# Shaping a minibinder for a streptococcal PEP-utilizing enzyme family protein

A tyrosine stands just past the end of a β-strand in the target, a PEP-utilizing enzyme family protein from Streptococcus. An 81-residue minibinder pairs with that strand and gathers nonpolar side chains around the tyrosine's ring. All structures and binding effects described here are computed, not measured.

Target: MKIIPCLGYRGTRRLLACPDEFQAEAHVVTEVYQTNSNLSLIFPFVNDAEQLKQAITVLRQHGFTGKIGIMIELPSAYFDLDRILEAGISKIVVGMNDLTSFVFATVRNSQWHDMESPIMLDMLRQMQDKARMKKIDFAVAGYLNTSFIQKMNQLGIKCIIHYSSIPEIFDLEIDHPDHLKHIKEESKKLQRSTHDTARNVE

Starting binder: FDLLRGEDNDDPDPPSLYVLHLDDFEDEDVDDDDDQIEIEILLPPDIDKNSEFAKDLIKILKKKGYKVNFSSFIPSKELLE

The tyrosine is target Tyr163. Substitutions are always in the binder, and the residues they touch are the target's. Each step is compared with the reference, the best design so far, initially the starting binder.

## Step 1: Asp23→Ala, Tyr66→His, Leu80→Phe

Asp23 grazes target Asn38, Tyr66 rests on Phe170, and helical Leu80 meets Ala24 and Val28. What follows from changing them?

Prediction: Binding is much weaker, and the reference stays. His66 still meets Phe170 and Phe80 adds Glu25, so these contacts do not explain the loss.

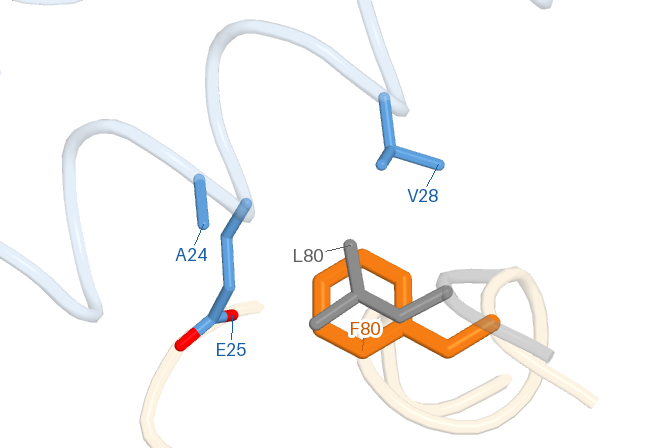
Leu80→Phe beside target Ala24, Glu25 and Val28, with the old side chain gray, the new orange and the target's residues blue. Only one of the repeated predictions is pictured each time, with dashes for its possible hydrogen bonds; a bond that most other predictions lack is treated as absent in the text.

## Step 2: Asp8→Val, Leu17→Gln, Glu38→Pro

Asp8 lies against target Arg108, Leu17 covers Leu41 and Phe43, and Glu38 brushes Asn153. How do these loop and strand substitutions fare?

Prediction: They are neutral and are dropped. Val8 loses contact, while Gln17 meets Leu15 and hydrogen-bonds to Glu21 in a shifted pose, perhaps offsetting lost packing.

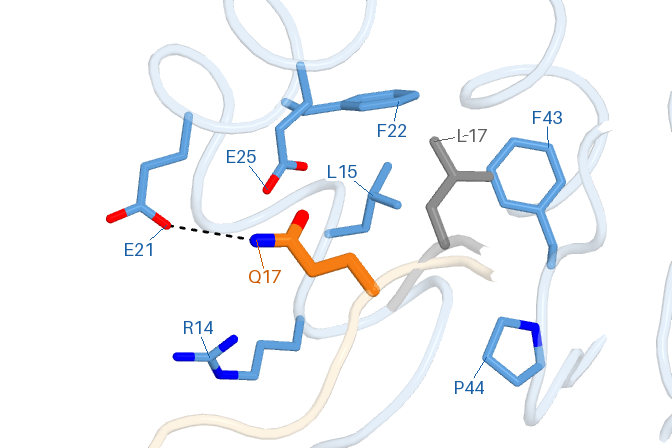
Leu17→Gln near target Leu15, Glu21 and Phe43.

## Step 3: Leu3→Met, Asp10→Phe, Leu57→Tyr

Leu3 touches target Met71, Asp10 skims Ile4 and Pro5, and helical Leu57 hardly reaches Ile166 and Leu172. What do longer side chains do?

Prediction: Binding is similar, so the reference stands. Met3 moves to Ala141, Gly142 and Ile160, and Tyr57 reaches Ile166, Ile174 and His179. Contacts lost by binder Phe1 may cancel these gains.

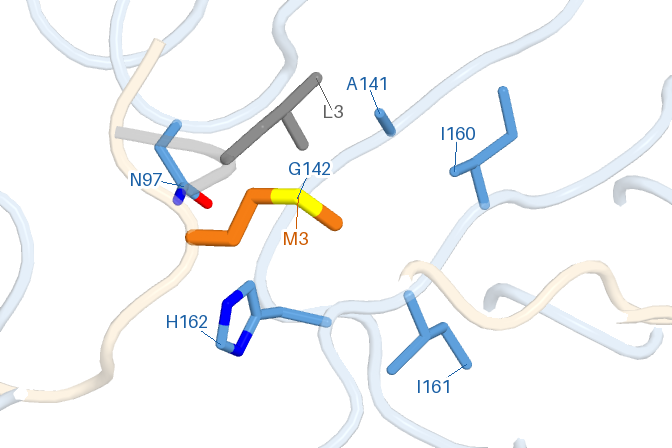
Leu3→Met near target Ala141, Gly142 and Ile160, with the old binder overlaid on the new pose.

## Step 4: Ile39→Val, Ile41→Phe, Ser76→Arg

On the binder's second strand, Ile39 contacts target Phe170, and Ile41 contacts Tyr163 and Ile166. Helical Ser76 hydrogen-bonds to Glu25. How does the complex respond?

Prediction: It is greatly destabilized, and the set is discarded. Arg76 forms salt bridges with Glu21 and Glu25, but Val39 leaves Phe170 and Phe41 leaves Tyr163. The bulky ring may force the accompanying shift in pose.

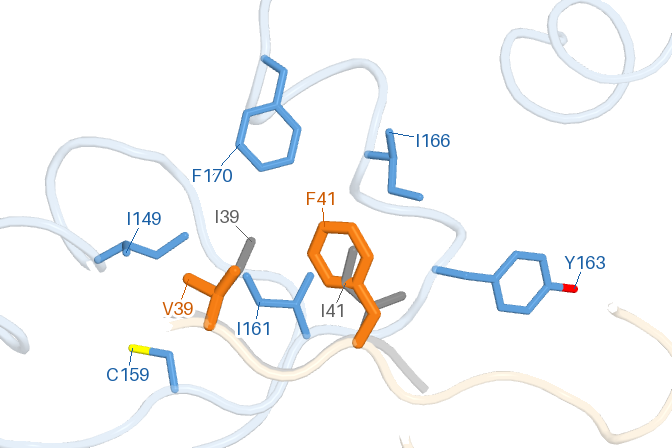
Ile41→Phe and Ile39→Val among target Ile161, Tyr163, Ile166 and Phe170.

## Step 5: Phe1→Tyr, Leu4→Lys, Glu40→Asp

Phe1 sits among target Asn97, Arg108, Gly142 and Tyr143, Leu4's backbone bonds to His162, and Glu40 pairs with Cys159 and Ile161. Do these side chains matter?

Prediction: The set is neutral and is not kept. Tyr1 settles on Met71 and Gly142, and Asp40 adds a salt bridge to Lys158. Backbone bonds at positions 4 and 40 survive, which may explain the tolerance.

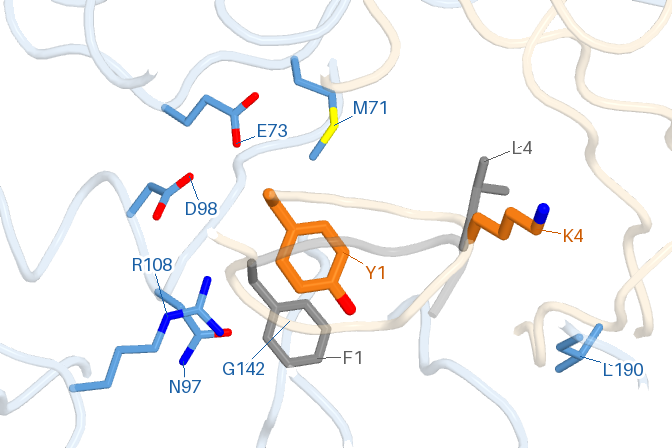
Phe1→Tyr and Leu4→Lys with target Met71, Glu73, Asp98 and Gly142.

## Step 6: Pro15→Glu, Ile41→Val, Ile60→Lys

Loop residue Pro15 grazes target Pro44, Ile41 meets Tyr163 and Ile166, and helical Ile60 leans on Leu172. What comes of adding charges and trimming a methyl group?

Prediction: Binding is stronger, and this design becomes the reference. The pose shifts, Glu15 lies against Arg14, and Val41 keeps both partners. Lys60 retains Leu172 and hydrogen-bonds to the Glu173 backbone, plausibly because lysine combines a nonpolar stem with a charged tip.

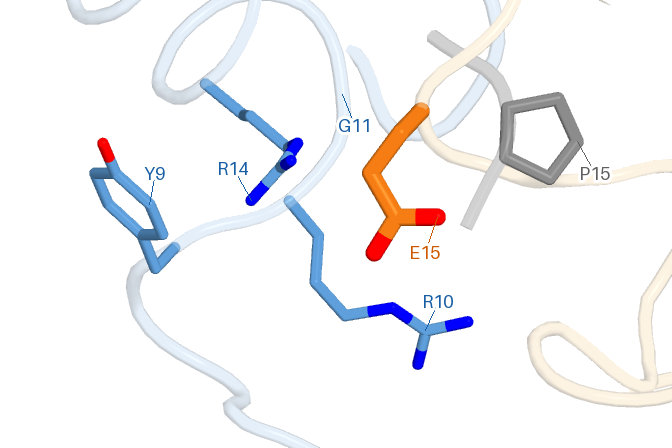
Pro15→Glu near target Arg10, Gly11 and Arg14.

## Step 7: Glu7→Ser, Glu15→Gln, Val41→Ala

Glu7 lies near the like-charged target Asp196, Glu15 touches Arg14, and Val41 touches Tyr163 and Ile166. What if charge and bulk are reduced?

Prediction: Little changes, and the reference remains. Ser7 makes no lasting contact, while Gln15 and Ala41 make only faint ones. This hints that Lys60 mattered in step 6, although relieved repulsion could mask losses here.

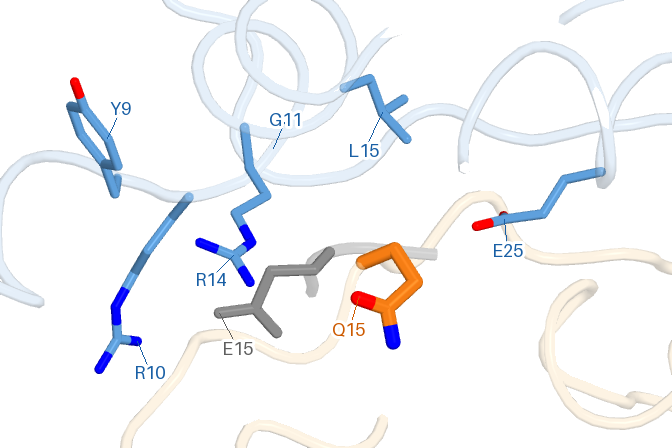
Glu15→Gln near target Arg14, Leu15 and Glu25.

## Step 8: His21→Met, Glu40→Ile, Leu42→Ala

His21 hydrogen-bonds to target Asn38. Glu40 and Leu42 pair with the target strand and touch Ile160, with Leu42 also reaching His162. How do the strands take substitution?

Prediction: The effect is neutral, and nothing carries forward. In a shifted pose, Met21 pairs with Ser40 and Ala42 loses its packing. Positions 40 and 42 keep their backbone bonds, which probably sustain the pairing.

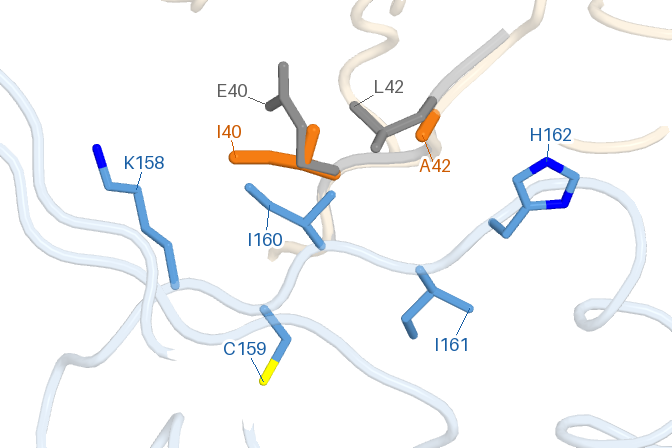
Glu40→Ile and Leu42→Ala along target Lys158 to His162.

## Step 9: Asp8→Val, Asp13→Glu, Leu22→Met

Asp8 skims target Asp196, Asp13 has no regular partner, and Leu22 pairs with Asn38 while touching Ser40 and Lys67. Does binding change?

Prediction: It stays about level, leaving the reference in place. The pose moves, but Met22 keeps a backbone bond to Asn38. Val8 and Glu13 engage little, which may be why they are tolerated.

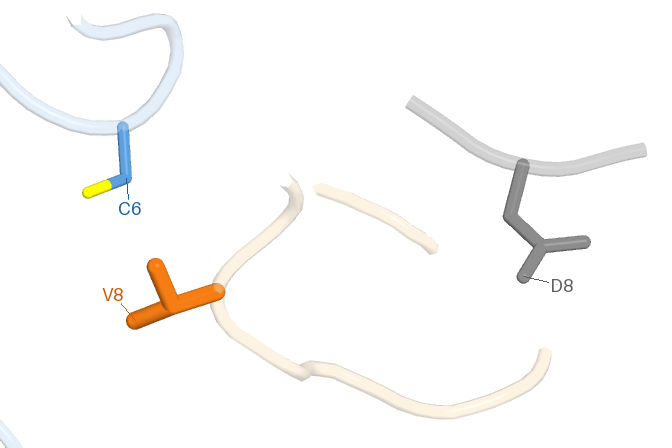
Asp8→Val near target Cys6, with the old binder overlaid on the new pose.

## Step 10: Asp10→Ser, Val19→Leu, Asp56→Asn

Asp10 hydrogen-bonds to target Ser193, Val19 rests on Leu39 and Leu41, and Asp56 lacks a stable contact. What is the combined effect?

Prediction: It is neutral, and the set is dropped. Ser10 lets go and Leu19 loosens as the pose shifts. New packing elsewhere, including binder Leu79 on target Val32, may compensate.

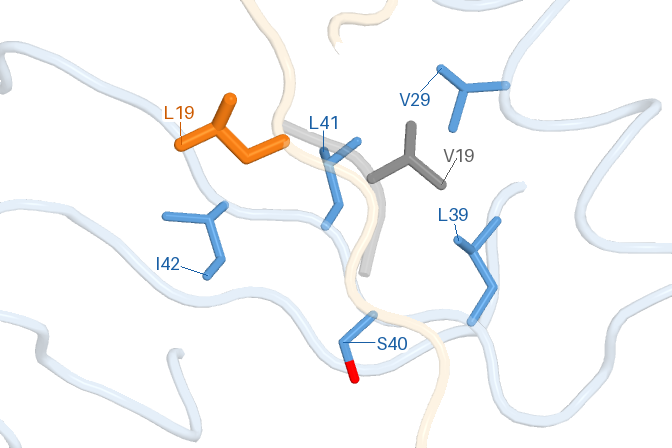
Val19→Leu beside target Leu39, Ser40 and Leu41.

## Step 11: Glu15→Pro, Val41→Ile, Lys60→Val

Glu15 meets target Arg14, Val41 meets Tyr163 and Ile166, and Lys60 spans Leu172 and Glu173. How do more hydrophobic residues compare?

Prediction: They are deleterious and are rejected. Ile41 keeps its partners, but Pro15 leaves Arg14 and Val60 cannot bond to Glu173. Together with step 7, this suggests a role for the lysine without isolating it.

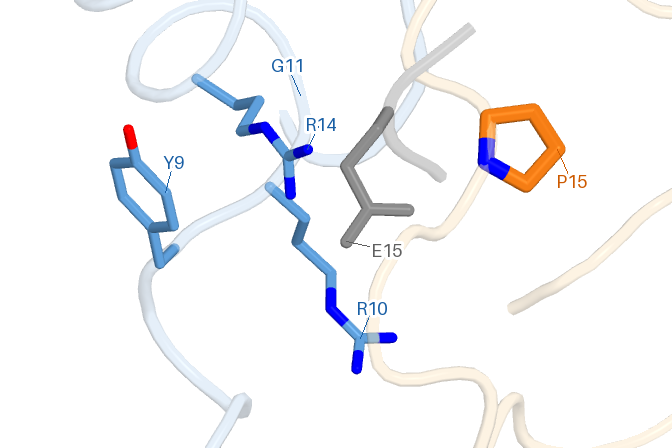
Glu15→Pro near target Arg10, Gly11 and Arg14.

## Step 12: Pro14→Glu, Phe53→Tyr, Leu61→Asn

Pro14 contacts target Arg10 and Gly11. In the binder's first helix, Phe53 touches Tyr163 and His179, while Leu61 covers Ile166, Phe170 and Leu172. What does added polarity do?

Prediction: It strongly destabilizes the complex, so the reference holds. Glu14 detaches, Tyr53 leaves Tyr163 while hydrogen-bonding to His179, and Asn61 retains only Phe170. An amide probably suits that hydrophobic patch poorly, though any of these changes could contribute.

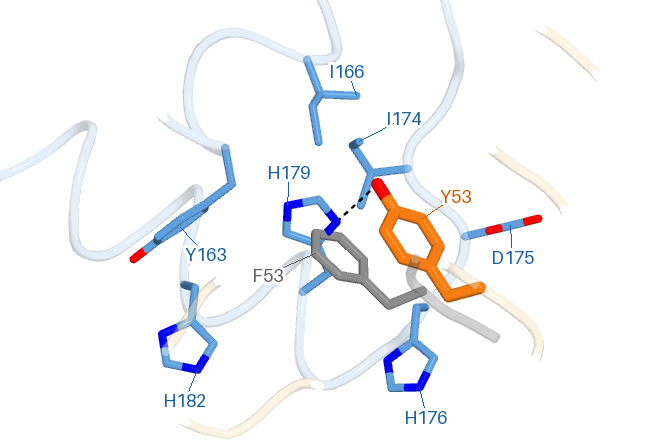
Phe53→Tyr among target Tyr163, His176 and His179.

## Step 13: Leu17→Ser, Tyr18→Leu, Asp46→Thr

Leu17 touches target Phe43, Tyr18 pairs with Ile42 and contacts Pro44 and Met71, and Asp46 has no lasting partner. How do these loop substitutions fare?

Prediction: They are beneficial and define the new reference. Leu18 nestles against Leu15, Phe22 and Phe43, while Ser17 and Thr46 engage little. Binder Val19 now pairs with target Ile42, and binder Leu20 reaches target Val29. The strand appears to slip its register, possibly improving hydrophobic burial.

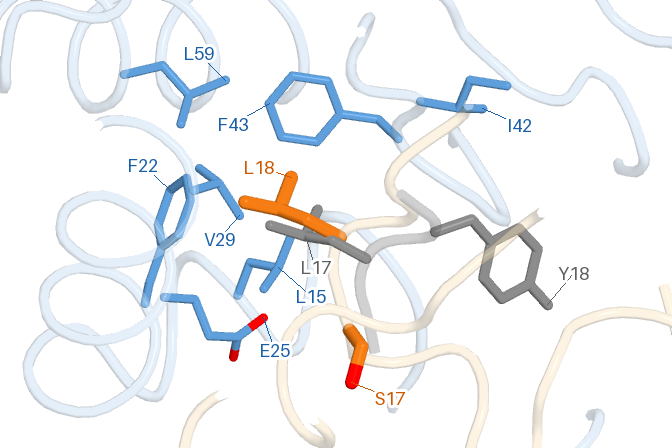
Tyr18→Leu and Leu17→Ser near target Leu15, Phe22 and Phe43, with the old binder overlaid on the new pose.

## Step 14: Leu18→Lys, Leu20→Tyr, Lys60→Ile

Leu18 contacts target Leu15, Phe22 and Phe43; Leu20 contacts Val29, Val32, Leu39 and Leu41; Lys60 contacts Leu172 and Glu173. What happens when all change character?

Prediction: Far weaker binding rules the set out. The pose shifts, Lys18 and Tyr20 only graze the target, and Ile60 lacks the Glu173 bond. Burying a charge and a larger ring at the leucine sites is probably costly.

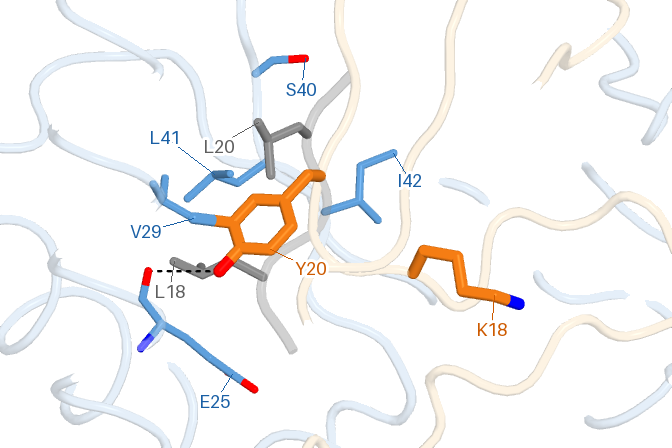
Leu18→Lys and Leu20→Tyr near target Val29, Leu41 and Ile42, with the old binder overlaid on the new pose.

## Step 15: Asp10→Ser, Leu18→Phe, Leu20→Gln

Asp10 brushes target Lys2, while Leu18 and Leu20 occupy the patches around Phe22 and Val29. How do a ring and an amide compare with the leucines?

Prediction: The complex is destabilized, and the reference stays. The pose shifts, and none of the new residues holds a contact. Polar Gln20 may be a poor match for its nonpolar site.

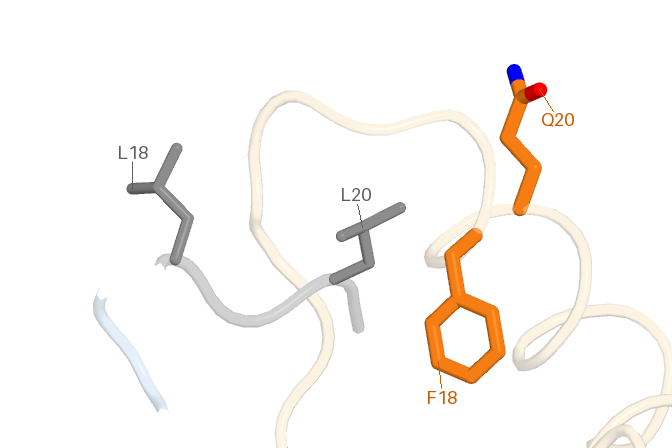
Leu18→Phe and Leu20→Gln, with the old binder overlaid on the new pose and no target residue near enough to draw.

## Step 16: Asp13→Ala, Leu18→Phe, Phe53→Tyr

Asp13 forms a salt bridge with target Arg10, Leu18 sits by Phe22 and Phe43, and Phe53 meets Tyr163 and His179. What does this combination do?

Prediction: It is neutral and is not adopted. Ala13 loses the bridge, Tyr53 keeps both partners, and Phe18 fits among Phe22, Val29, Phe43 and their neighbors. Since phenylalanine can fit here, Gln20 is the likelier cause of the loss in step 15.

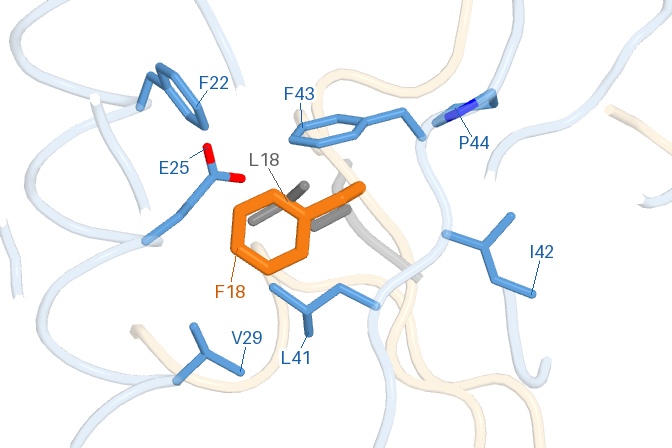
Leu18→Phe among target Phe22, Val29, Leu41 and Phe43.

## Step 17: Asn9→Tyr, Asp13→Trp, Ile39→Trp

Asn9 skims target Arg192 and Ser193, Asp13 bridges to Arg10, and Ile39 rests on Phe170. What do large aromatics bring?

Prediction: They are strongly deleterious and are discarded. Tyr9 hardly engages, Trp13 loses the bridge, and Trp39 adds Ile149 and Ile161. Its bulk may displace the strand, since the pose shifts and binder Ile37 leaves target Gln150.

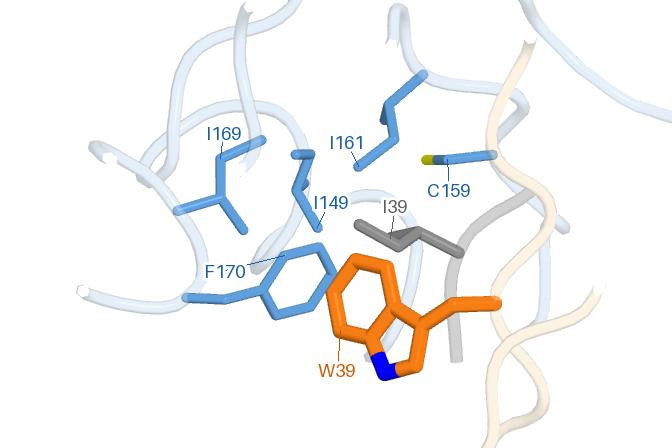
Ile39→Trp among target Ile149, Ile161 and Phe170.

## What this target wants

The best design comes from step 13 and is predicted to bind more strongly than the start, with a confidently modelled interface. It carries Pro15→Glu, Leu17→Ser, Tyr18→Leu, Ile41→Val, Asp46→Thr and Ile60→Lys.

Final binder: FDLLRGEDNDDPDPESSLVLHLDDFEDEDVDDDDDQIEIEVLLPPTIDKNSEFAKDLIKKLKKKGYKVNFSSFIPSKELLE

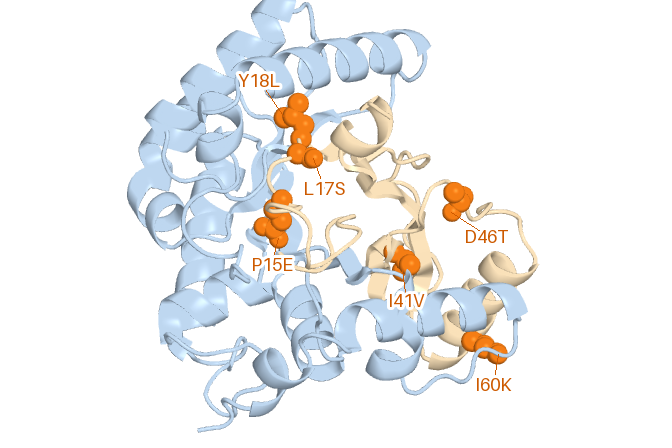
The final complex, with the target pale blue, the binder pale orange and side chains that differ from the start as orange spheres.

The predictions favor backbone pairing along two target strands: binder positions 19 and 21 with target Ile42 and Ser40, and positions 40 and 42 with target Cys159, Ile161 and Tyr163. Beside the first pairing, they favor leucine or phenylalanine at 18, against target Phe22 and Phe43, and leucine at 20, against target Val29 and Leu41.

Around target Tyr163, Ile166 and Phe170, they favor a binder with Ile39, a small aliphatic residue at 41, Phe53 and Leu61. Lysine at 60 appears useful for both covering target Leu172 and reaching the Glu173 backbone.

The predictions disfavor lysine at 18, glutamine or tyrosine at 20, asparagine at 61, and large rings at 39 or 41. Because substitutions always came in groups, each positional preference remains an inference.